Scientist: The target is an SH3 domain-containing protein from Clupeocephala: MNHPLHFALLLLSLGFLCQTTTNAVLMDKLAYSKICADEECSYALSMAVALDDFTAPDCRFINIRKDQMIYVYSKLTPEEGTGVFWSGSVYSERYVDQMGILGYFPSNLVKETTKFKKDTDTVAIPTADVDFYCF

The starting minibinder is: GLEEEYRRVLAEAKRRLRGRNREGYRLARRINRVYRIFLHEEKVSEELIEAFRRAQRFIVEERFADDEEARRLLERLAEIIVRVIRRANQ

Structure prediction before any mutation:
Amino acid sequence: MNHPLHFALLLLSLGFLCQTTTNAVLMDKLAYSKICADEECSYALSMAVALDDFTAPDCRFINIRKDQMIYVYSKLTPEEGTGVFWSGSVYSERYVDQMGILGYFPSNLVKETTKFKKDTDTVAIPTADVDFYCF
Amino acid sequence: GLEEEYRRVLAEAKRRLRGRNREGYRLARRINRVYRIFLHEEKVSEELIEAFRRAQRFIVEERFADDEEARRLLERLAEIIVRVIRRANQ
């Protein structure tokens, strides 16, 4: 039995689901493993200072400015042909709405000033697709 | 105490939002990151605390208008943080 109305309703449902998922964009992984302070990457590994400016090339990354304080939450294990990236959040009293937003940046553009977690107490975790979603 | 209440509220927010409201789950985790940043600071000014409260209220009202449970959970998290940080400043 051909039910064109059911097909049209199915197509509308699919279109609606696509609309509800368009706010997040899955980007290519920068790495397949990461080091965090805990299994949920909820605690910062360290606090660092930016040595130079960095402009985010896409939504996986964050902008940093020279001398800005950064809380580092994960360190990606380098892959062949890719740079070494860490993820973190900037501290900014001027732009409080940027605090707590995670993004990637080149590790060689920061210097850790305080380590909150000893290297021996960190955990290695596989990266997930959600680590590279953008909103 | 107040810190235990925060941990309970955060765990419940993460549990209820995970798999149901991805953006809300991510905001709960972000709010926790700001909380922990404030704990690492020796003293957080009242101006910064109020700026955080305003920023979170704006995001919750604009981004979660259609999900009252998410709004309630996220607002409660932000309010408890303010109370914890003000106590810590004393």

Colleague: All structures and outcomes here come from comparing computed predictions, not from measurements.

Scientist: The first variant makes the binder swaps R18K and E41Q, both in loops. R18 has no steady contact, while E41 hydrogen-bonds to target Y71 and rests against target Y91. Does it at least match the start?

Colleague: Yes, it is predicted to surpass it, and becomes the current lead. K18 stays off the target and Q41 keeps the same partners, so the contacts don't explain the gain. A neutral amide may be easier to bury beside tyrosines than a charge, but neither swap is tested alone.

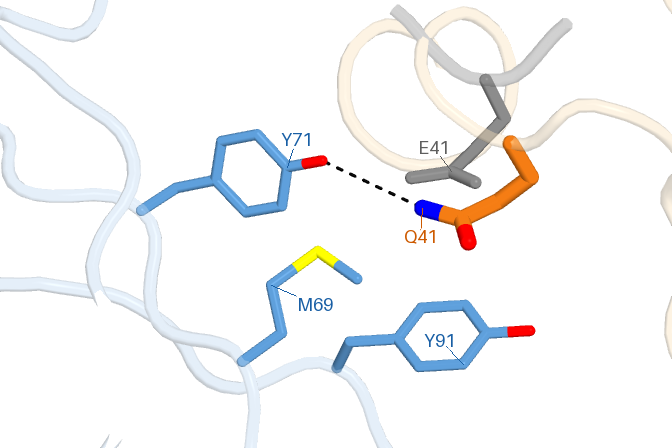
E41Q beside target M69, Y71 and Y91, with the old side chain gray, the new one orange and target residues blue. The close-ups each come from a single predicted structure, whose polar contacts are dashed; the text counts only contacts that most of the models share.

Scientist: Evaluate R22P with E75R: better, worse or equivalent? R22, in helix 2, lies against target Y133 and F135; E75, in helix 4, has no lasting contact.

Colleague: A better predicted binder, so both swaps join the current lead. Neither new residue holds onto the target, which suggests R22's contacts are dispensable. Proline might steady the start of its helix, or R75 might improve the charge balance.

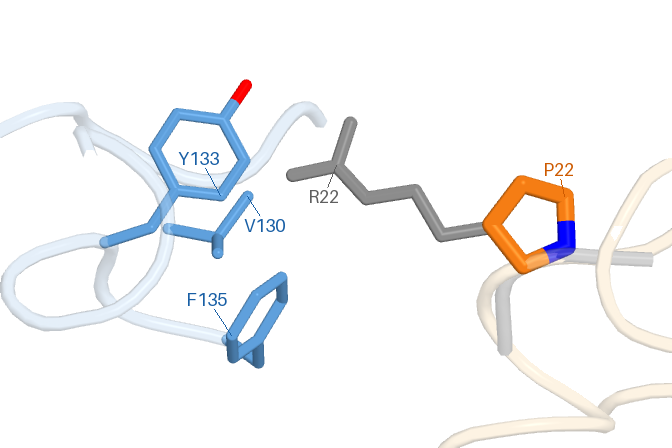
R22P with target V130, Y133 and F135.

Scientist: A28, in helix 2, is off the interface, and A55, in helix 3, grazes target V96 and D97. Does binding go down with A28V and A55L?

Colleague: Yes, predicted binding drops sharply, and no reliable complex emerges. Either larger side chain could crowd the binder's helices.

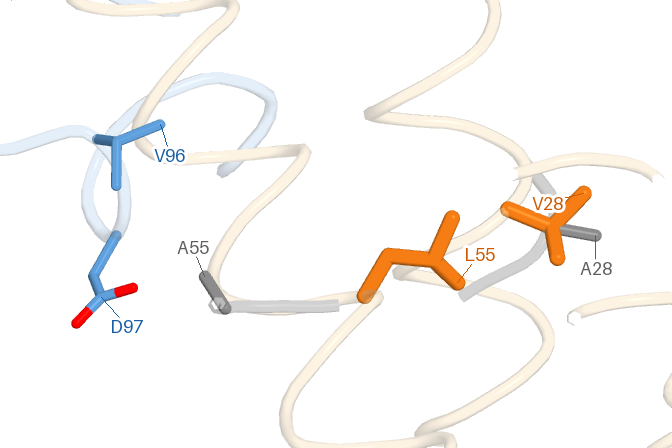
A55L and A28V overlaid on the earlier pose, with target V96 and D97.

Scientist: Do R30Y and I37F, both in helix 2, leave binding intact? R30 hydrogen-bonds to the backbone of target D97 and M99 and lies along G100 and I101. Binder I37 sits against target Y71 and Y91.

Colleague: No, they severely impair predicted binding, leaving the binder's placement uncertain. Tyrosine probably cannot reproduce arginine's backbone bonds, though the bulkier F37 may also contribute.

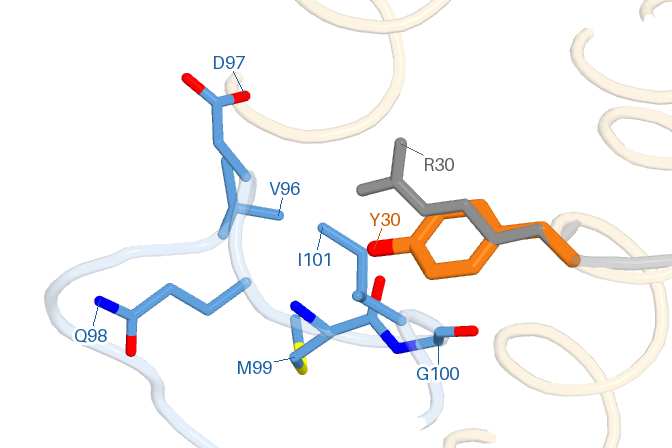
R30Y overlaid on the earlier pose, with target V96 through I101.

Scientist: Estimate the effect of R30L and I37V, at those same positions facing the target's backbone and tyrosines.

Colleague: They likely impair binding greatly; the prediction settles on no trustworthy arrangement. Leucine's side chain cannot donate hydrogen bonds and valine has less reach than isoleucine, so both sites may suffer.

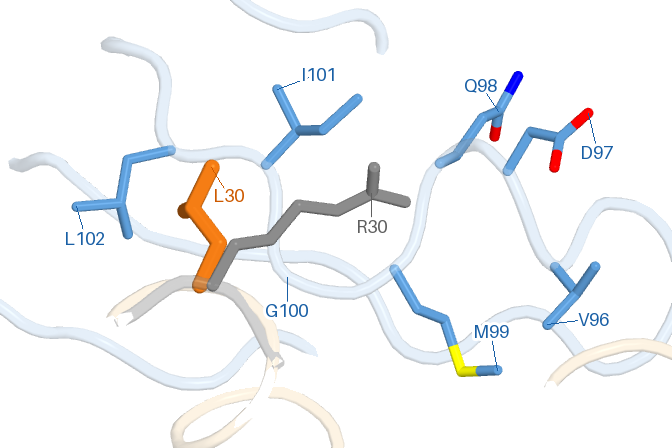
R30L overlaid on the earlier pose, with target V96 through L102.

Scientist: Q41E restores the charge beside target Y71 and Y91, and A55L enlarges the alanine skimming target V96 and D97. Is this variant at least as good as the current lead?

Colleague: No, it is predicted to fall far short, without a dependable binding position. The starting design accommodates E41, so I suspect the leucine or the combination.

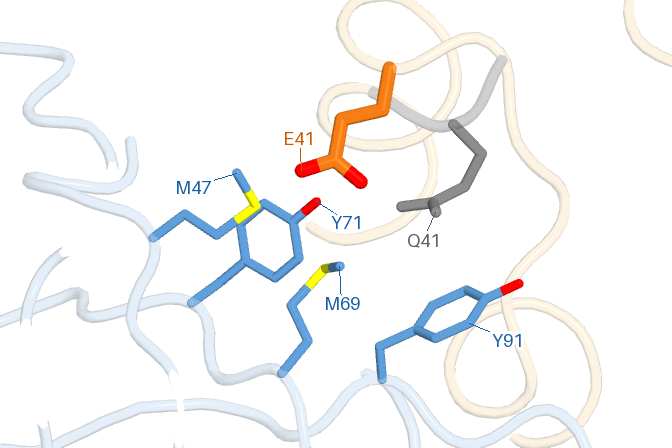
Q41E overlaid on the earlier pose, with target M47, M69, Y71 and Y91.

Scientist: How would you rate A55L, at the edge of target V96 and D97, paired with R8E? R8, in helix 1, has no steady partner on the target.

Colleague: A much worse predicted binder. L55 reaches target V96, but the binder shifts and its R29 loses a hydrogen bond to target S42. Leucine may not fit these surroundings without displacing something, although the charge reversal could matter too.

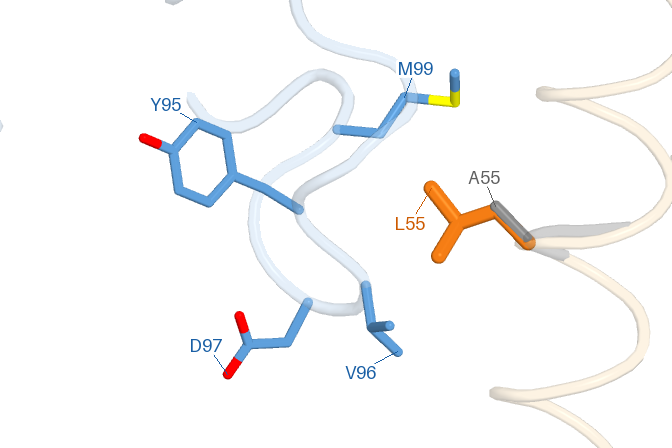
A55L with target Y95, V96, D97 and M99, the old binder overlaid on the new pose.

Scientist: R33, in helix 2, presses on target Y73 and L102 and bonds to the G100 backbone. Binder A55 just brushes the target. Does binding fall with R33M and A55N?

Colleague: Yes, steeply, in the prediction. M33 still meets target Y73 and L102, and N55 contacts target D97, but the backbone bond is gone. Nonpolar contact alone may be insufficient at 33, though N55 could share the blame.

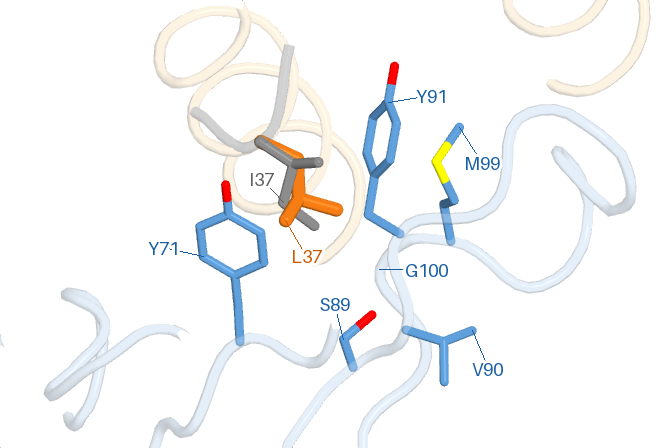
I37L with target Y71, Y91 and M99.

Scientist: Does binding survive I37L and L48V? I37 touches target Y71 and Y91; L48, in helix 3, touches target Y91, E93 and V96.

Colleague: It is predicted to weaken. L37 keeps both tyrosines and binder F38 picks up target Y91, but V48 retains only target E93. The shorter side chain at 48 seems the likelier cause.

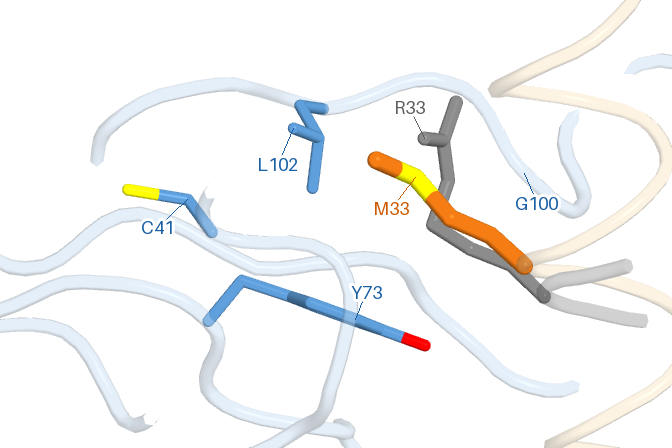
R33M with target C41, Y73, G100 and L102.

Scientist: What is your estimate for Q41L with A51W? Q41 bonds to target Y71 and leans on Y91, while binder A51, in helix 3, meets target V96.

Colleague: Binding is expected to suffer badly. L41 keeps target Y91 but loses the hydrogen bond. W51 contacts target V96 and D97, yet the binder moves and its L48 leaves target Y91 and E93. Tryptophan may act as a wedge where alanine allows a close approach.

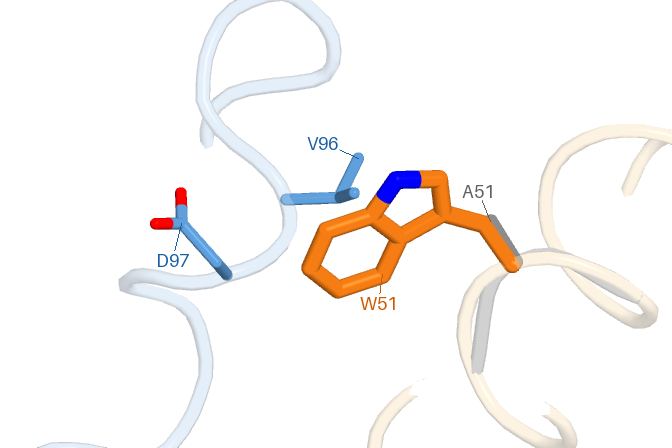
A51W with target V96 and D97, the old binder overlaid on the new pose.

Scientist: R30 holds the backbone of target D97 and M99, and V34, a helical turn along, also touches target M99. Can R30V with V34A match the current lead?

Colleague: No, it is predicted to fall well below it, with no convincing docked structure. Shortening both side chains plausibly removes much of the grip around target M99.

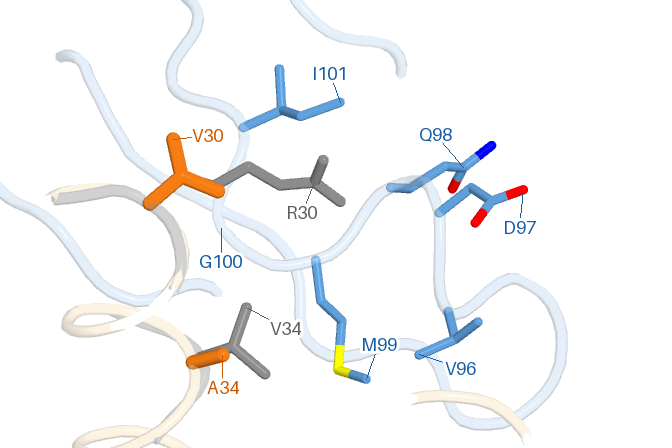
R30V and V34A overlaid on the earlier pose, with target V96 through I101.

Scientist: Evaluate I37W with L48G. I37 rests on target Y71 and Y91, and L48 spans target Y91, E93 and V96.

Colleague: A far worse binder, as modelled. W37 keeps the tyrosines and adds target E93 and M99, but G48 hardly reaches target V96. The binder shifts, and its Q41 loses both tyrosines. The large ring may displace its neighbors, while glycine removes packing and may loosen helix 3.

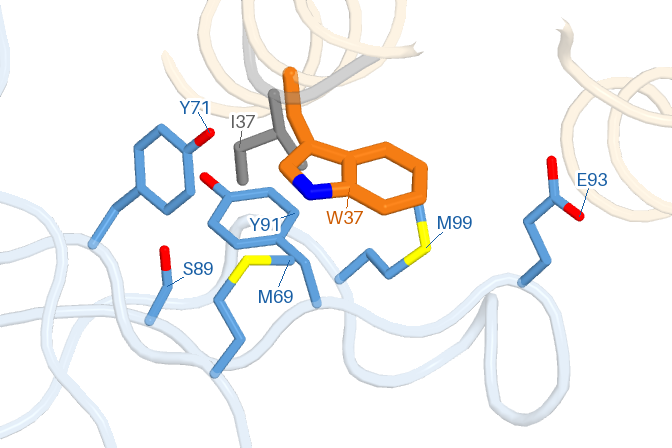
I37W with target Y71, Y91, E93 and M99.

Scientist: R36, in helix 2, lies against target Y43, and I37 against target Y71 and Y91. Does binding decline after R36G and I37R?

Colleague: Yes, a large decline is predicted, and the binding geometry is unresolved. Glycine could weaken the helix and forfeit target Y43, while arginine brings charge to a site that seems to suit a nonpolar side chain.

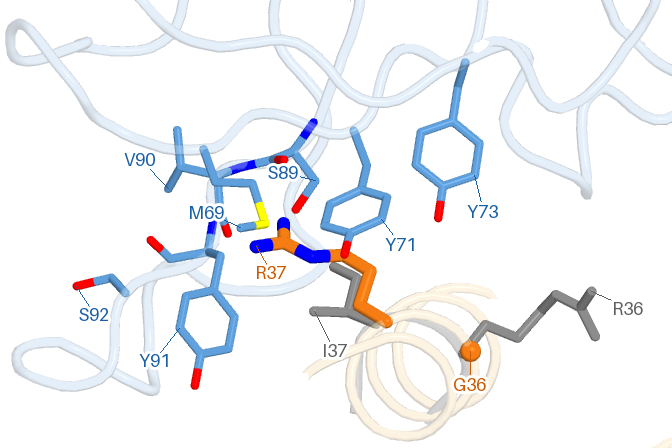
I37R and R36G overlaid on the earlier pose, with target Y71, Y73 and Y91.

Scientist: Is binding preserved with R30W and A55L? R30 bonds to the target backbone at D97 and M99; A55 lightly touches target V96 and D97.

Colleague: No, predicted binding is heavily impaired, with no credible placement. Tryptophan probably cannot mimic arginine's flexible, charged reach, but A55L also appears in other poor variants, so the cause is ambiguous.

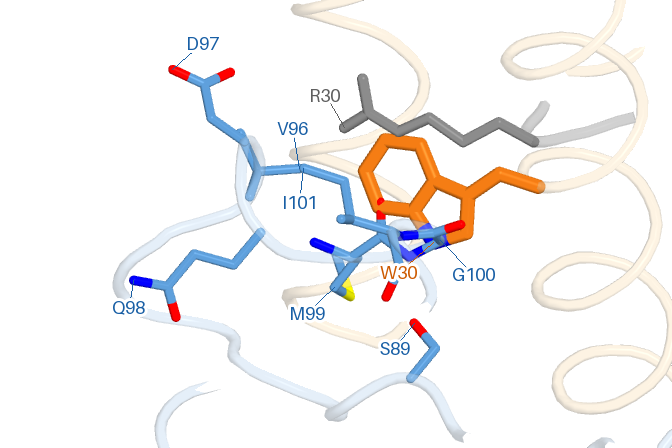
R30W overlaid on the earlier pose, with target S89 and V96 through I101.

Scientist: What do you expect from R30H and L48I? They replace that backbone-binding arginine and the leucine against target Y91, E93 and V96.

Colleague: A large loss of predicted binding, with a structure too uncertain to read contacts from. Histidine can donate hydrogen bonds but is shorter and mostly neutral, so it may miss the backbone. Isoleucine's different branching could also disturb packing.

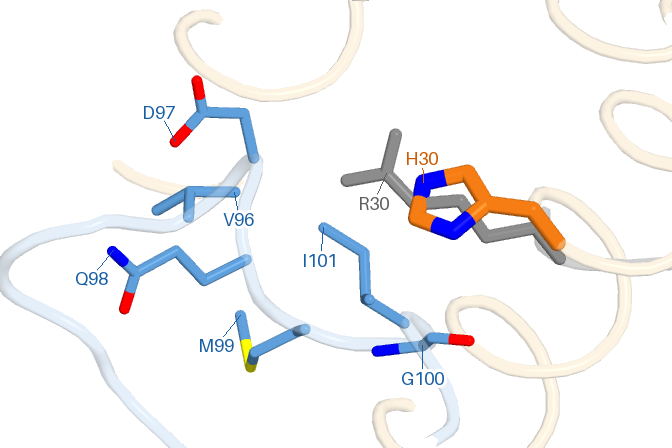
R30H with target V96 through I101.

Scientist: F38, in helix 2, rests on target M99, and A55 grazes target V96 and D97. Does F38M with A55L reach the standard of the current lead?

Colleague: Yes, and it is predicted to exceed it, so both swaps are carried forward. L55 now nestles against target V96 and D97, M38 has no steady target contact, and binder H40 gains target M47. Every earlier A55L variant retains F38, so flexible methionine may make room for leucine. That is an inference, since neither swap appears alone.

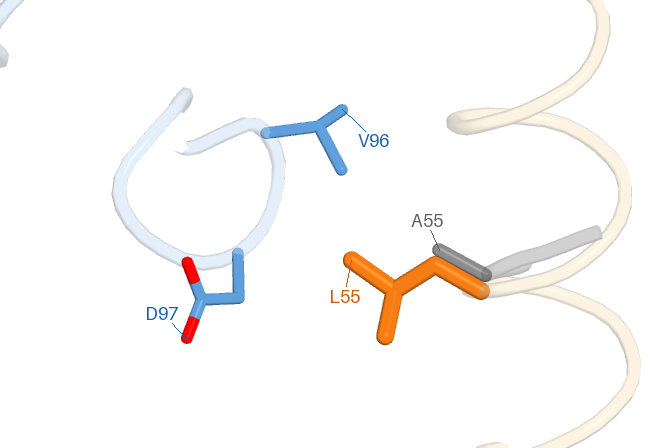
A55L with target V96 and D97.

Scientist: Better, worse or equivalent with L55A and R75E? L55 sits against target V96 and D97, while R75 is off the interface.

Colleague: Worse, by the prediction. Neither A55 nor E75 steadily touches the target, and binder H40 loses a hydrogen bond to target Y71. This fits a useful role for L55 alongside M38, though the charge at 75 changes too.

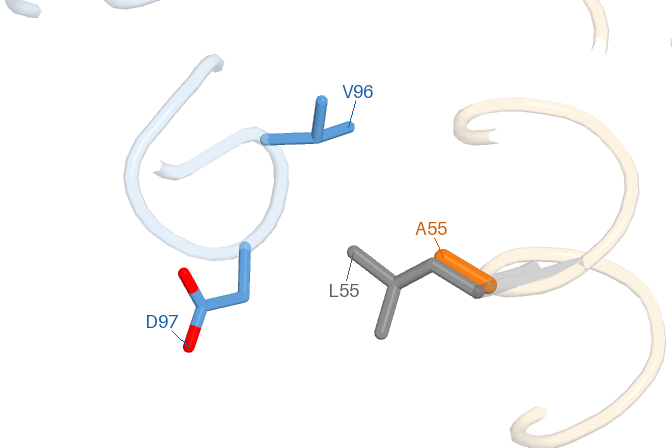
L55A with target V96 and D97.

Scientist: R30 still bonds to the backbone of target D97 and M99, and L48 now covers target Y91, E93, V96 and M99. Does binding drop with R30H and L48N?

Colleague: Yes, computed binding drops greatly, and no dependable complex forms. Histidine may again be too short, and polar asparagine is probably a poor substitute on leucine's largely nonpolar patch.

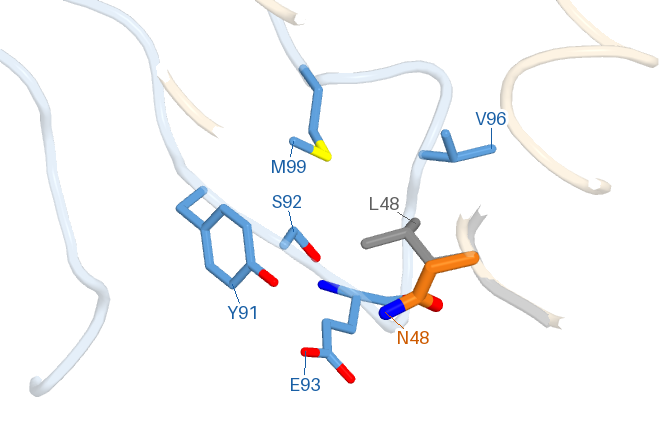
L48N overlaid on the earlier pose, with target Y91, E93, V96 and M99.

Scientist: Do R29L and R63S leave binding intact? R29, in helix 2, lies against target E40 and hydrogen-bonds to its backbone and to target S42. R63, in helix 3, makes no lasting contact.

Colleague: No, predicted binding is greatly impaired, and the binder cannot be placed reliably. Losing R29's hydrogen bonds seems the likelier cause, though an indirect effect of S63 remains possible.

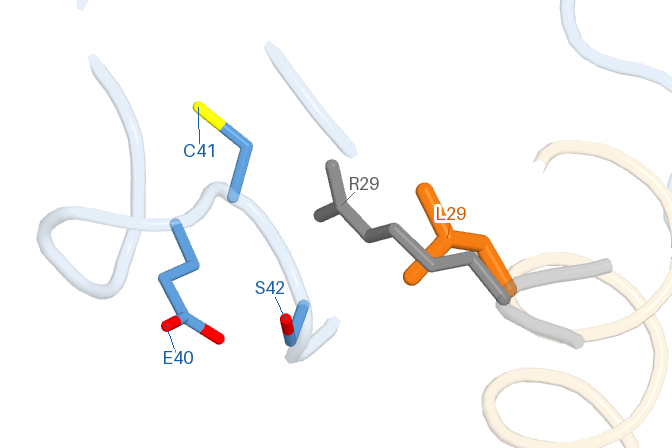
R29L overlaid on the earlier pose, with target E40, C41 and S42.

Scientist: Which design comes out best overall?

Colleague: The one carrying R18K, R22P, F38M, E41Q, A55L and E75R. It has a confidently modelled interface and is predicted to bind far better than the start: GLEEEYRRVLAEAKRRLKGRNPEGYRLARRINRVYRIMLHQEKVSEELIEAFRRLQRFIVEERFADDEEARRLLRRLAEIIVRVIRRANQ

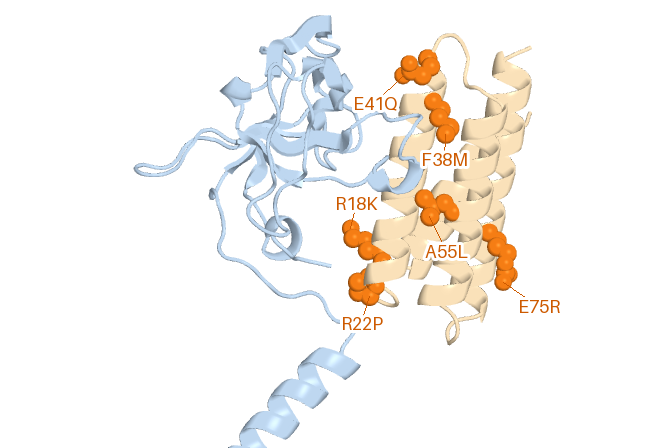
The final complex, with the target pale blue, the binder pale orange and side chains that differ from the start as orange spheres.

Scientist: What does this target want from a binder?

Colleague: The predictions favor helix 2 arginines that reach the target's backbone: R29 to target E40, R30 to target D97 and M99, and R33 to target G100. Every variant replacing one fares far worse, though each also carries a second swap. Around them, binder K14 forms a salt bridge with target E40, while binder R26, V34 and R36 meet target F135, M99 and Y43, respectively.

At target Y71 and Y91, they favor nonpolar isoleucine at binder position 37 and neutral, hydrogen-bonding glutamine at 41, with binder H40 also bonding to target Y71. Around target V96, they favor leucine at binder position 48, small alanine at 51, and leucine at 55 when methionine occupies 38.

They argue against shortening 48, putting glycine in the contact helices, adding bulky rings at 37 or 51, and introducing L55 while keeping F38. A larger side chain can gain contacts of its own while the binder shifts and loses others.